Designing a minibinder for a Bacillales integron-associated effector binding protein

The binder covers a surface where a helix, several strands and their neighbouring loops bring aromatic side chains together with charged ones. That surface belongs to an integron-associated effector binding protein domain-containing protein from Bacillales, and the sequence here may be just one domain of it.

Target: MAELKKIEYAQFGSRKIVGMMKMTSFQKAGEECWGSAIKEGVFDKIQQEVGKWICKDIDDYFGLGHMSKFEGKDNFQYIIGKYVELDAPVPENMYAADIPAGTVAKIWIEADYLNDIIDSAYLICSEAIEKTGYKIDFGNFYWCDVYTYDRYCTPLEKGQKIILDYLLPVIKDE

Starting minibinder, 68 residues: GFEEVEKLIREIFPDNPEKAEKVIKYLRREGKNFKSEEELYSIVAFIGMKFDIPYDDVKKIMEILLGQ

The two are predicted to dock like this:
């Protein structure tokens, strides 16, 4: 069962997501998107070509997934990569999209299994945001999943409970 | 308009009227704040993901709300 561990808010400046983009679904995202990104060396290429522009306030170990431009519950634009400064060059054959400045909810969700987190994340995140006096900024909507070293990768290797970090834009409620 | 969407949502969840009313409440609350077609689409898609609404029904909801 997935459980909220932490919610906090940060102010992000304007930035970019750079990476490999696919239109995908929840059922296909793991294999089609993450599998391809790893096989094709997407994270290594980002590090090599634009590493000095990688945003240091994002705690991803190997990368993050950025969902946007939804076409229904099963189809969305998914970019696997890293957040970089606006002035970063875009690696050849990669996709880039601007992310506007704003308040961002940073949410930690813990479970024994990743799919338990994914299956309930929308409910848990929305309730946590509302409880703390914010609402989701649907005018600039995106949904980011961040895989950290200490909270995700290391516990997963040790067979312990994992935490997935989520980022999504918010505005103060009223 | 929105009355037609409420009817559709109740038809999507015929065996779970409590869930249907939760969906209607969220959609009514969030749907009045949109300022663009893209924002409304994001709202409806998010509600669809939150409540596990089938893709074809999400499209119908969107079409009804934008049919103005």
């Amino acid at each position: 069962m997935a459980e909220l561990k932490k919610i906090e808010y940060a102010q992000f400046g304007s930035r970019k997501i750079v990476g490999m983009m696919k239109m995908t679904s929840f059922q296909k995202a793991g294999e089609e998107c993450w599998g391809s990104a790893i096989k094709e060396g997407v994270f290594d290429k980002i590090q090599q070509e634009v590493g000095k522009w990688i945003c240091k306030d994002i705690d991803d170990y190997f990368g993050l997934g950025h969902m946007s431009k939804f076409e229904g519950k099963d189809n969305f634009q998914y970019i696997i990569g890293k957040y970089v400064e606006l002035d970063a060059p875009v690696p050849e054959n990669m996709y880039a999209a601007d992310i506007p400045a704003g308040t961002v909810a940073k949410i930690w969700i813990e479970a024994d299994y990743l799919n338990d987190i994914i299956d309930s994340a929308y409910l848990i995140c929305s309730e946590a945001i509302e409880k703390t006096g914010y609402k989701i900024d649907f005018g600039n909507f995106y949904w980011c999943d961040v895989y950290t070293y200490d909270r995700y990768c290391t516990p997963l290797e040790k067979g312990q409970k994992i935490i997935l970090d989520y980022l999504l834009p918010v505005i103060k409620d009223e | 308009g929105f009355e037609e969407v409420e009817k559709l949502i109740r038809e999507i969840f015929p065996d779970n009227p409590e869930k249907a009313e939760k969906v209607i409440k969220y959609l009514r609350r969030e749907g009045k704040n949109f300022k663009s077609e893209e924002e409304l689409y994001s709202i409806v898609a998010f509600i669809g993901m939150k409540f596990d609404i089938p893709y074809d029904d999400v499209k119908k909801i969107m079409e009804i709300l934008l049919g103005q």

All structures and binding changes here are computational predictions, not measurements.

At the start, the binder's third helix makes most of the contacts. Its F46 lies against target Y122, S126, I136, F138, F141 and W143, while its Y41, A45 and M49 gather around target F70. From helix 2, binder R29 forms a salt bridge with target E130. Each trial mutates the working design, meaning the best binder so far, and only mutations from an improving trial carry forward.

Trial 1. What follows from Y26->R in helix 2 and I53->Q in a loop? Prediction: The modelled interface deteriorates. Binder Y26 only grazes target E130, and binder I53 has no stable partner. The mutant cannot be placed reliably, so the contacts leave the loss unexplained.

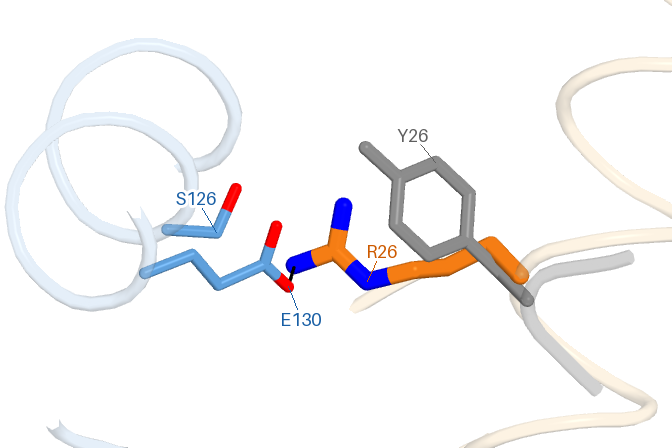
Y26->R near target S126 and E130, with the old side chain gray, the new one orange and target residues blue. These views use one predicted model apiece and draw its polar contacts as dashes; the description keeps to bonds found in a majority of the models.

Trial 2. How do Y41->I and M49->L in helix 3 fare? Prediction: The modelled interface improves, and both enter the working design. Isoleucine keeps the tyrosine's contact with target F70 but drops E71. Leucine trades target F70 and K73 for F26 while retaining Y122, and binder K50 gains packing against target L123 and S126. Branched hydrocarbon may suit these aromatic neighbours, though neither mutation is tested alone.

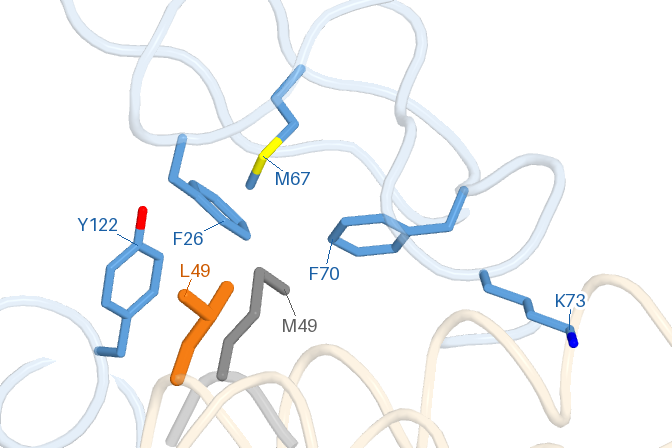
M49->L among target F26, M67, F70, K73 and Y122.

Trial 3. What does reversing a helix 3 charge with K50->E do? Prediction: The modelled interface deteriorates sharply. The lysine rests against target L123 and hydrogen-bonds to S126, whereas the mutant has no dependable pose. In this arrangement, glutamate may sit poorly beside a target helix that carries E127 and E130.

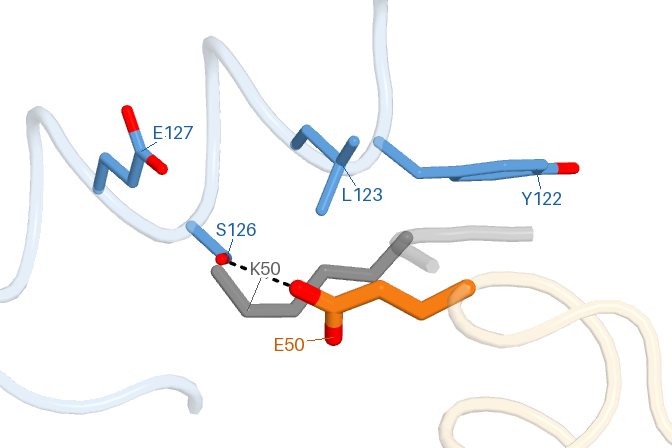
K50->E beside target Y122, L123, S126 and E127.

Trial 4. What if helix 3 takes A45->F and F46->M together? Prediction: A large deterioration of the modelled interface follows, leaving the pose uncertain. The small alanine lies against target F70, and binder F46 fills the aromatic patch. Crowding at the first site or losing the ring at the second could be responsible.

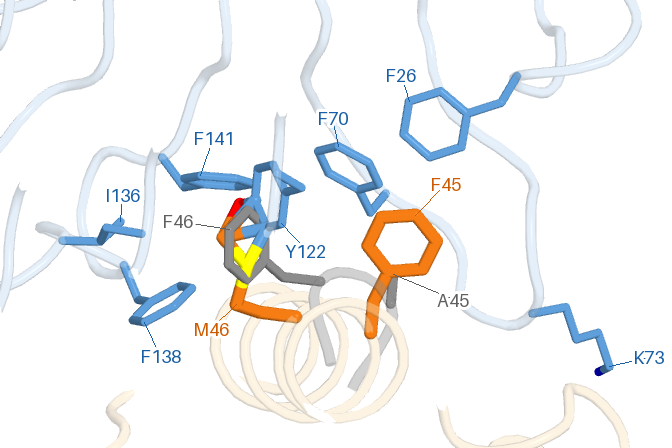
F46->M and A45->F near target F70, Y122, F138 and F141.

Trial 5. What comes of E38->R and F46->L in helix 3, with E63->P in helix 4? Prediction: The modelled interface deteriorates severely, and no clear pose emerges. The mutations remove both the central ring and the glutamate that pairs with target K69. Binder position 63 has no lasting target contact, but proline could disrupt its helix.

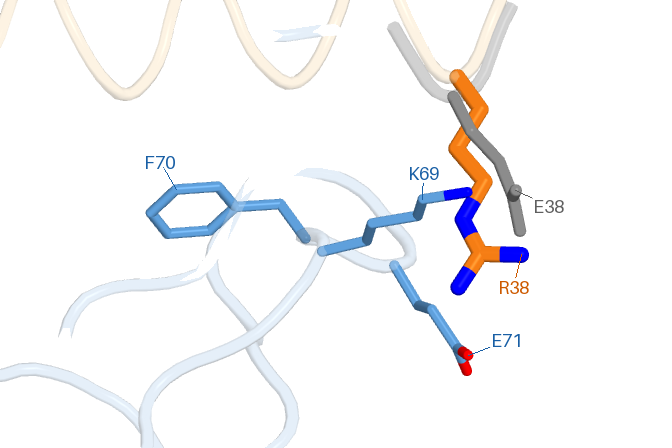
E38->R, laid onto the earlier pose, near target K69, F70 and E71.

Trial 6. How does the design respond to E38->Q and L49->V in helix 3? Prediction: Its modelled interface deteriorates. Glutamine cannot keep the salt bridge to target K69, and valine may be too short to reach target F26 and Y122 as leucine does. Without a reliable pose, either explanation is an inference.

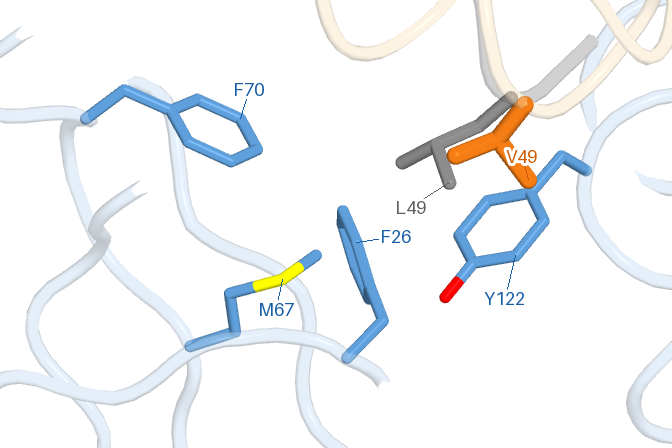
L49->V, laid onto the earlier pose, near target F26, M67, F70 and Y122.

Trial 7. What is the effect of trimming a helix 3 side chain with I43->A? Prediction: The modelled interface deteriorates, and the binder's placement becomes doubtful. Isoleucine leans on target F138, and a lone methyl group probably covers that ring less well.

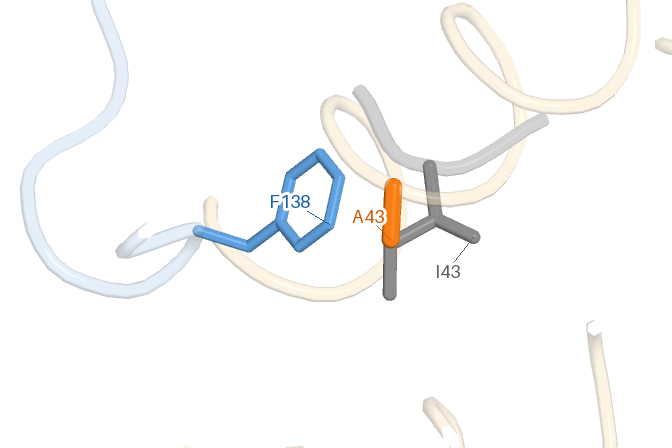
I43->A beside target F138.

Trial 8. What about adding aromatics through I43->W and L49->F in helix 3 and K59->W in helix 4? Prediction: The modelled interface deteriorates greatly. Beforehand, binder I43 meets target F138, binder L49 meets target F26 and Y122, and binder K59 has no regular partner. The rings may be too bulky, but there is no trustworthy pose to show this.

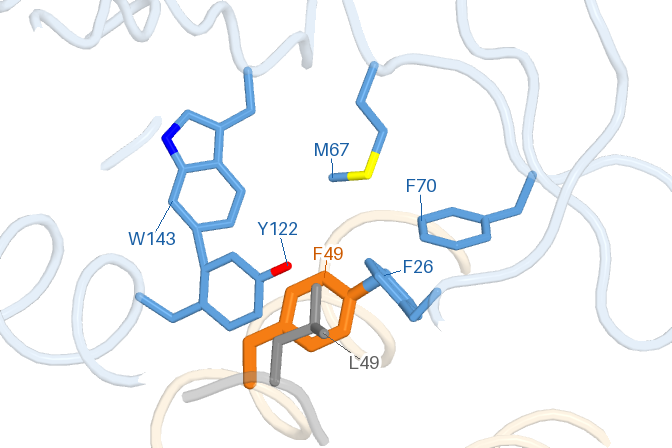
L49->F among target F26, M67, F70, Y122 and W143.

Trial 9. Where does R29->Y in helix 2 lead? Prediction: The modelled interface deteriorates, with no settled pose. Tyrosine cannot form the arginine's salt bridge with target E130 and apparently offers too little in exchange.

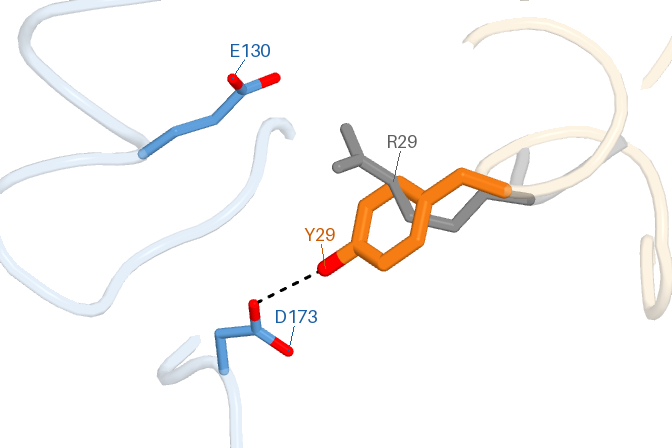
R29->Y near target E130 and D173.

Trial 10. What happens when E30->N removes a charge from helix 2? Prediction: The modelled interface improves, so the working design adopts it. Both side chains touch target F138, but binder R29 now adds a salt bridge to target D173. A neutral amide plausibly suits this acidic neighbourhood, where the starting glutamate lies close to target E130.

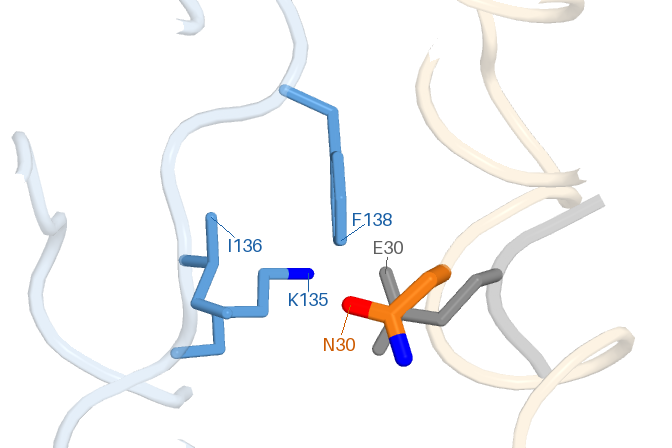
E30->N beside target K135, I136 and F138.

Trial 11. How does adding a hydroxyl with A45->S in helix 3 turn out? Prediction: It makes the modelled interface deteriorate. Serine still touches target F70, but binder K50, Y55 and M62 lose their respective contacts with target L123, D74 and G72. The hydroxyl may disturb how the binder sits in this pose.

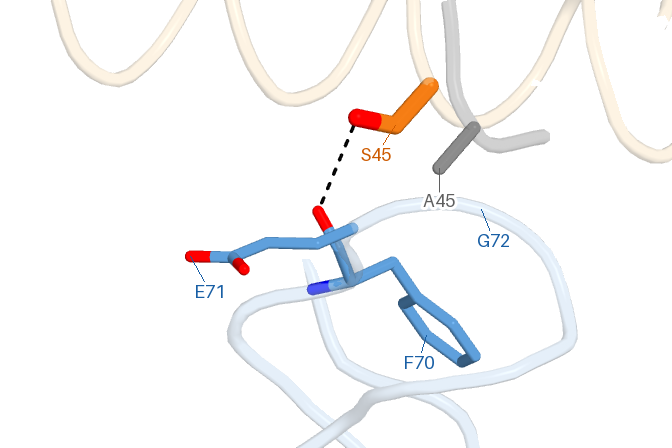
A45->S beside target F70, E71 and G72.

Trial 12. What results from pairing the loop mutation K35->R with K50->E? Prediction: The modelled interface deteriorates steeply, and the pose is unresolved. Binder K35 has no consistent target contact. As in trial 3, replacing the lysine that meets target L123 and S126 seems the likelier cause.

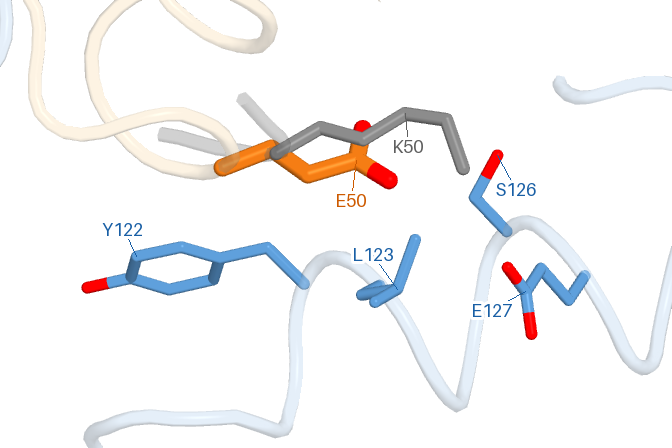
K50->E near target Y122, L123, S126 and E127.

Trial 13. What if K50->E comes with I47->S in helix 3 and K60->R in helix 4? Prediction: The modelled interface deteriorates. Glutamate keeps the lysine's contacts, including the hydrogen bond to target S126, and adds target Y122, while binder F46 loses target S126. The other two positions make no persistent target contact before or after, so the contacts explain little.

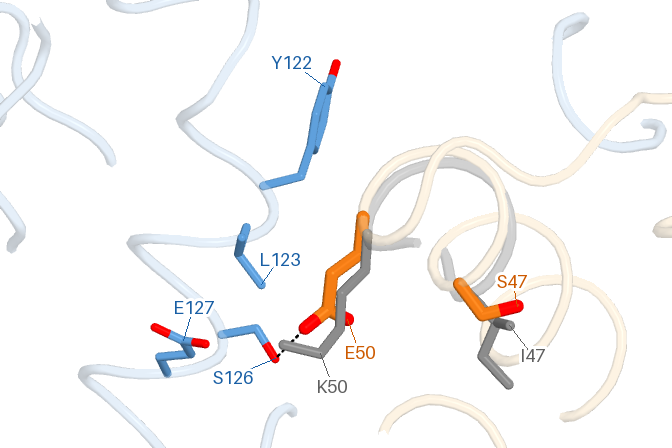
K50->E and I47->S with target Y122, L123, S126 and E127.

Trial 14. What do K25->R and Y26->L do in helix 2? Prediction: The modelled interface suffers a large deterioration, with no convincing pose. Binder K25 has no firm partner, and binder Y26 only brushes target S126, E130, I136 and F138. Such light contacts do not account for so large a loss.

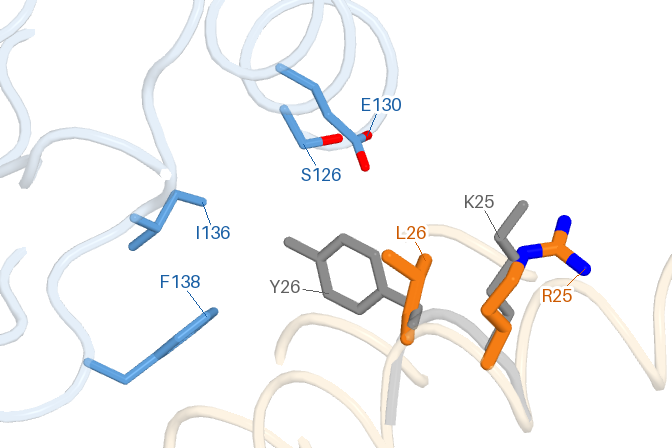
Y26->L and K25->R, laid onto the earlier pose, near target S126, E130, I136 and F138.

Trial 15. How do Y26->L and R29->I in helix 2 combine with A45->S in helix 3? Prediction: The modelled interface improves, and all three join the working design. The pose shifts, bringing leucine against target Y122 and L123. Isoleucine replaces the salt bridges to target E130 and D173 with packing along S126, E127 and E130, and serine hydrogen-bonds to the backbone of target F70. Binder K22 and K25 also reach the target helix, although binder I41, S42 and F46 lose target F70, F141 and S126, respectively. The new helix-to-helix packing may explain why mutations from losing trials work here, but no single one can take the credit.

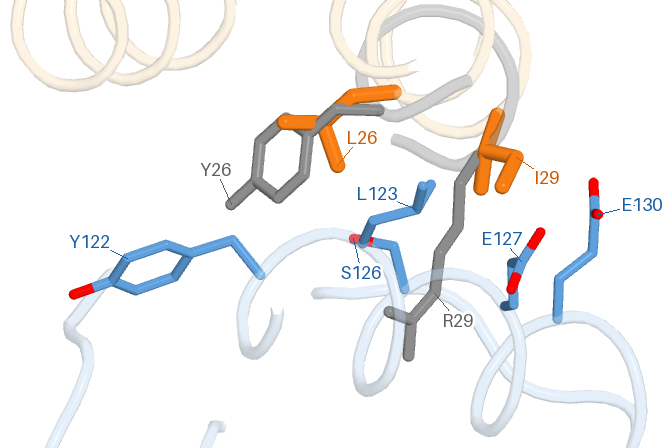
R29->I and Y26->L, with the old binder laid onto the new pose, beside target Y122, L123, S126, E127 and E130.

Trial 16. What follows from I41->Y and K50->E in helix 3? Prediction: Together they improve the modelled interface, and both are kept. Where isoleucine touches target E71, the restored tyrosine lies against target F70 and hydrogen-bonds to the G72 backbone. The lysine's packing with target F26 and Y122 and its hydrogen bond to the I118 backbone give way to glancing contacts. Binder S42 gains target F70, binder F46 gains target M67, and the backbone of binder I43 hydrogen-bonds to target Y122. Losses include binder K32's salt bridge to target E130. The shifted pose may simply make glutamate tolerable, since its own contribution is not isolated.

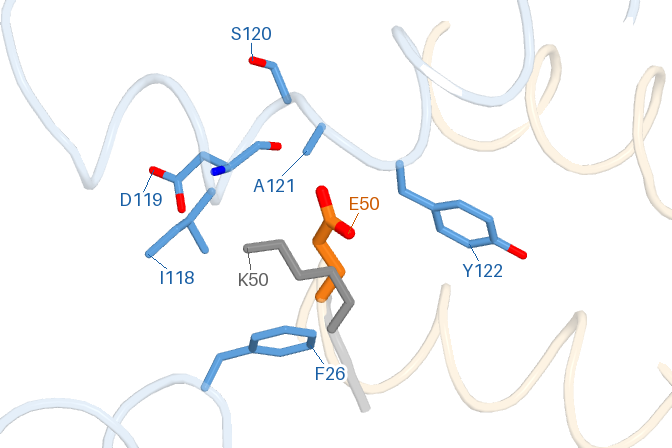
K50->E near target F26, I118, D119 and Y122.

The design from trial 16 is the best overall, with a confidently modelled interface that is greatly improved over the start.

Final minibinder: GFEEVEKLIREIFPDNPEKAEKVIKLLRINGKNFKSEEELYSIVSFIGLEFDIPYDDVKKIMEILLGQ

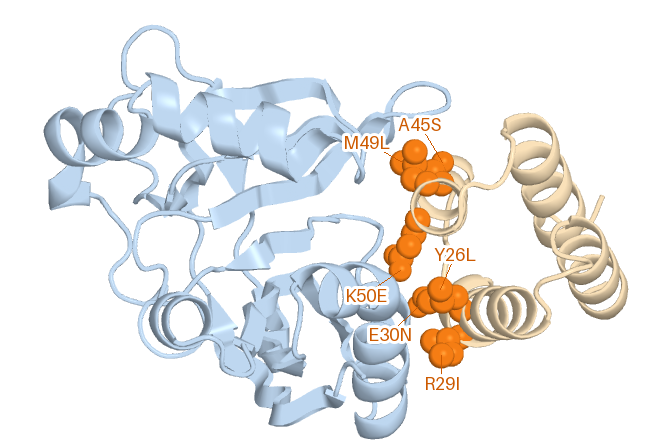
The final complex, with the target pale blue, the binder pale orange and side chains that differ from the start as orange spheres.

The predictions favor a hydrophobic centre on binder helix 3. Phenylalanine at 46 meets target F26, M67, F70, Y122, F141 and W143, flanked by leucine at 49 against target F26 and F70 and isoleucine at 43 against target F138. In the final pose, tyrosine at 41 and small side chains at 42 and 45 also cover target F70. On binder helix 2, they favor leucine at 26 and isoleucine at 29 along the target helix, introduced together with serine at 45, and a neutral asparagine at 30 that hydrogen-bonds to target S126.

The predictions argue against alanine at binder position 43 and tyrosine at 29. On the evidence of combined mutations only, they also discourage replacing F46 or putting valine or phenylalanine at 49. Serine at 45 and glutamate at 50 depend on context: each harms the modelled interface when tried alone in the earlier pose, yet both belong to the best design in the shifted one.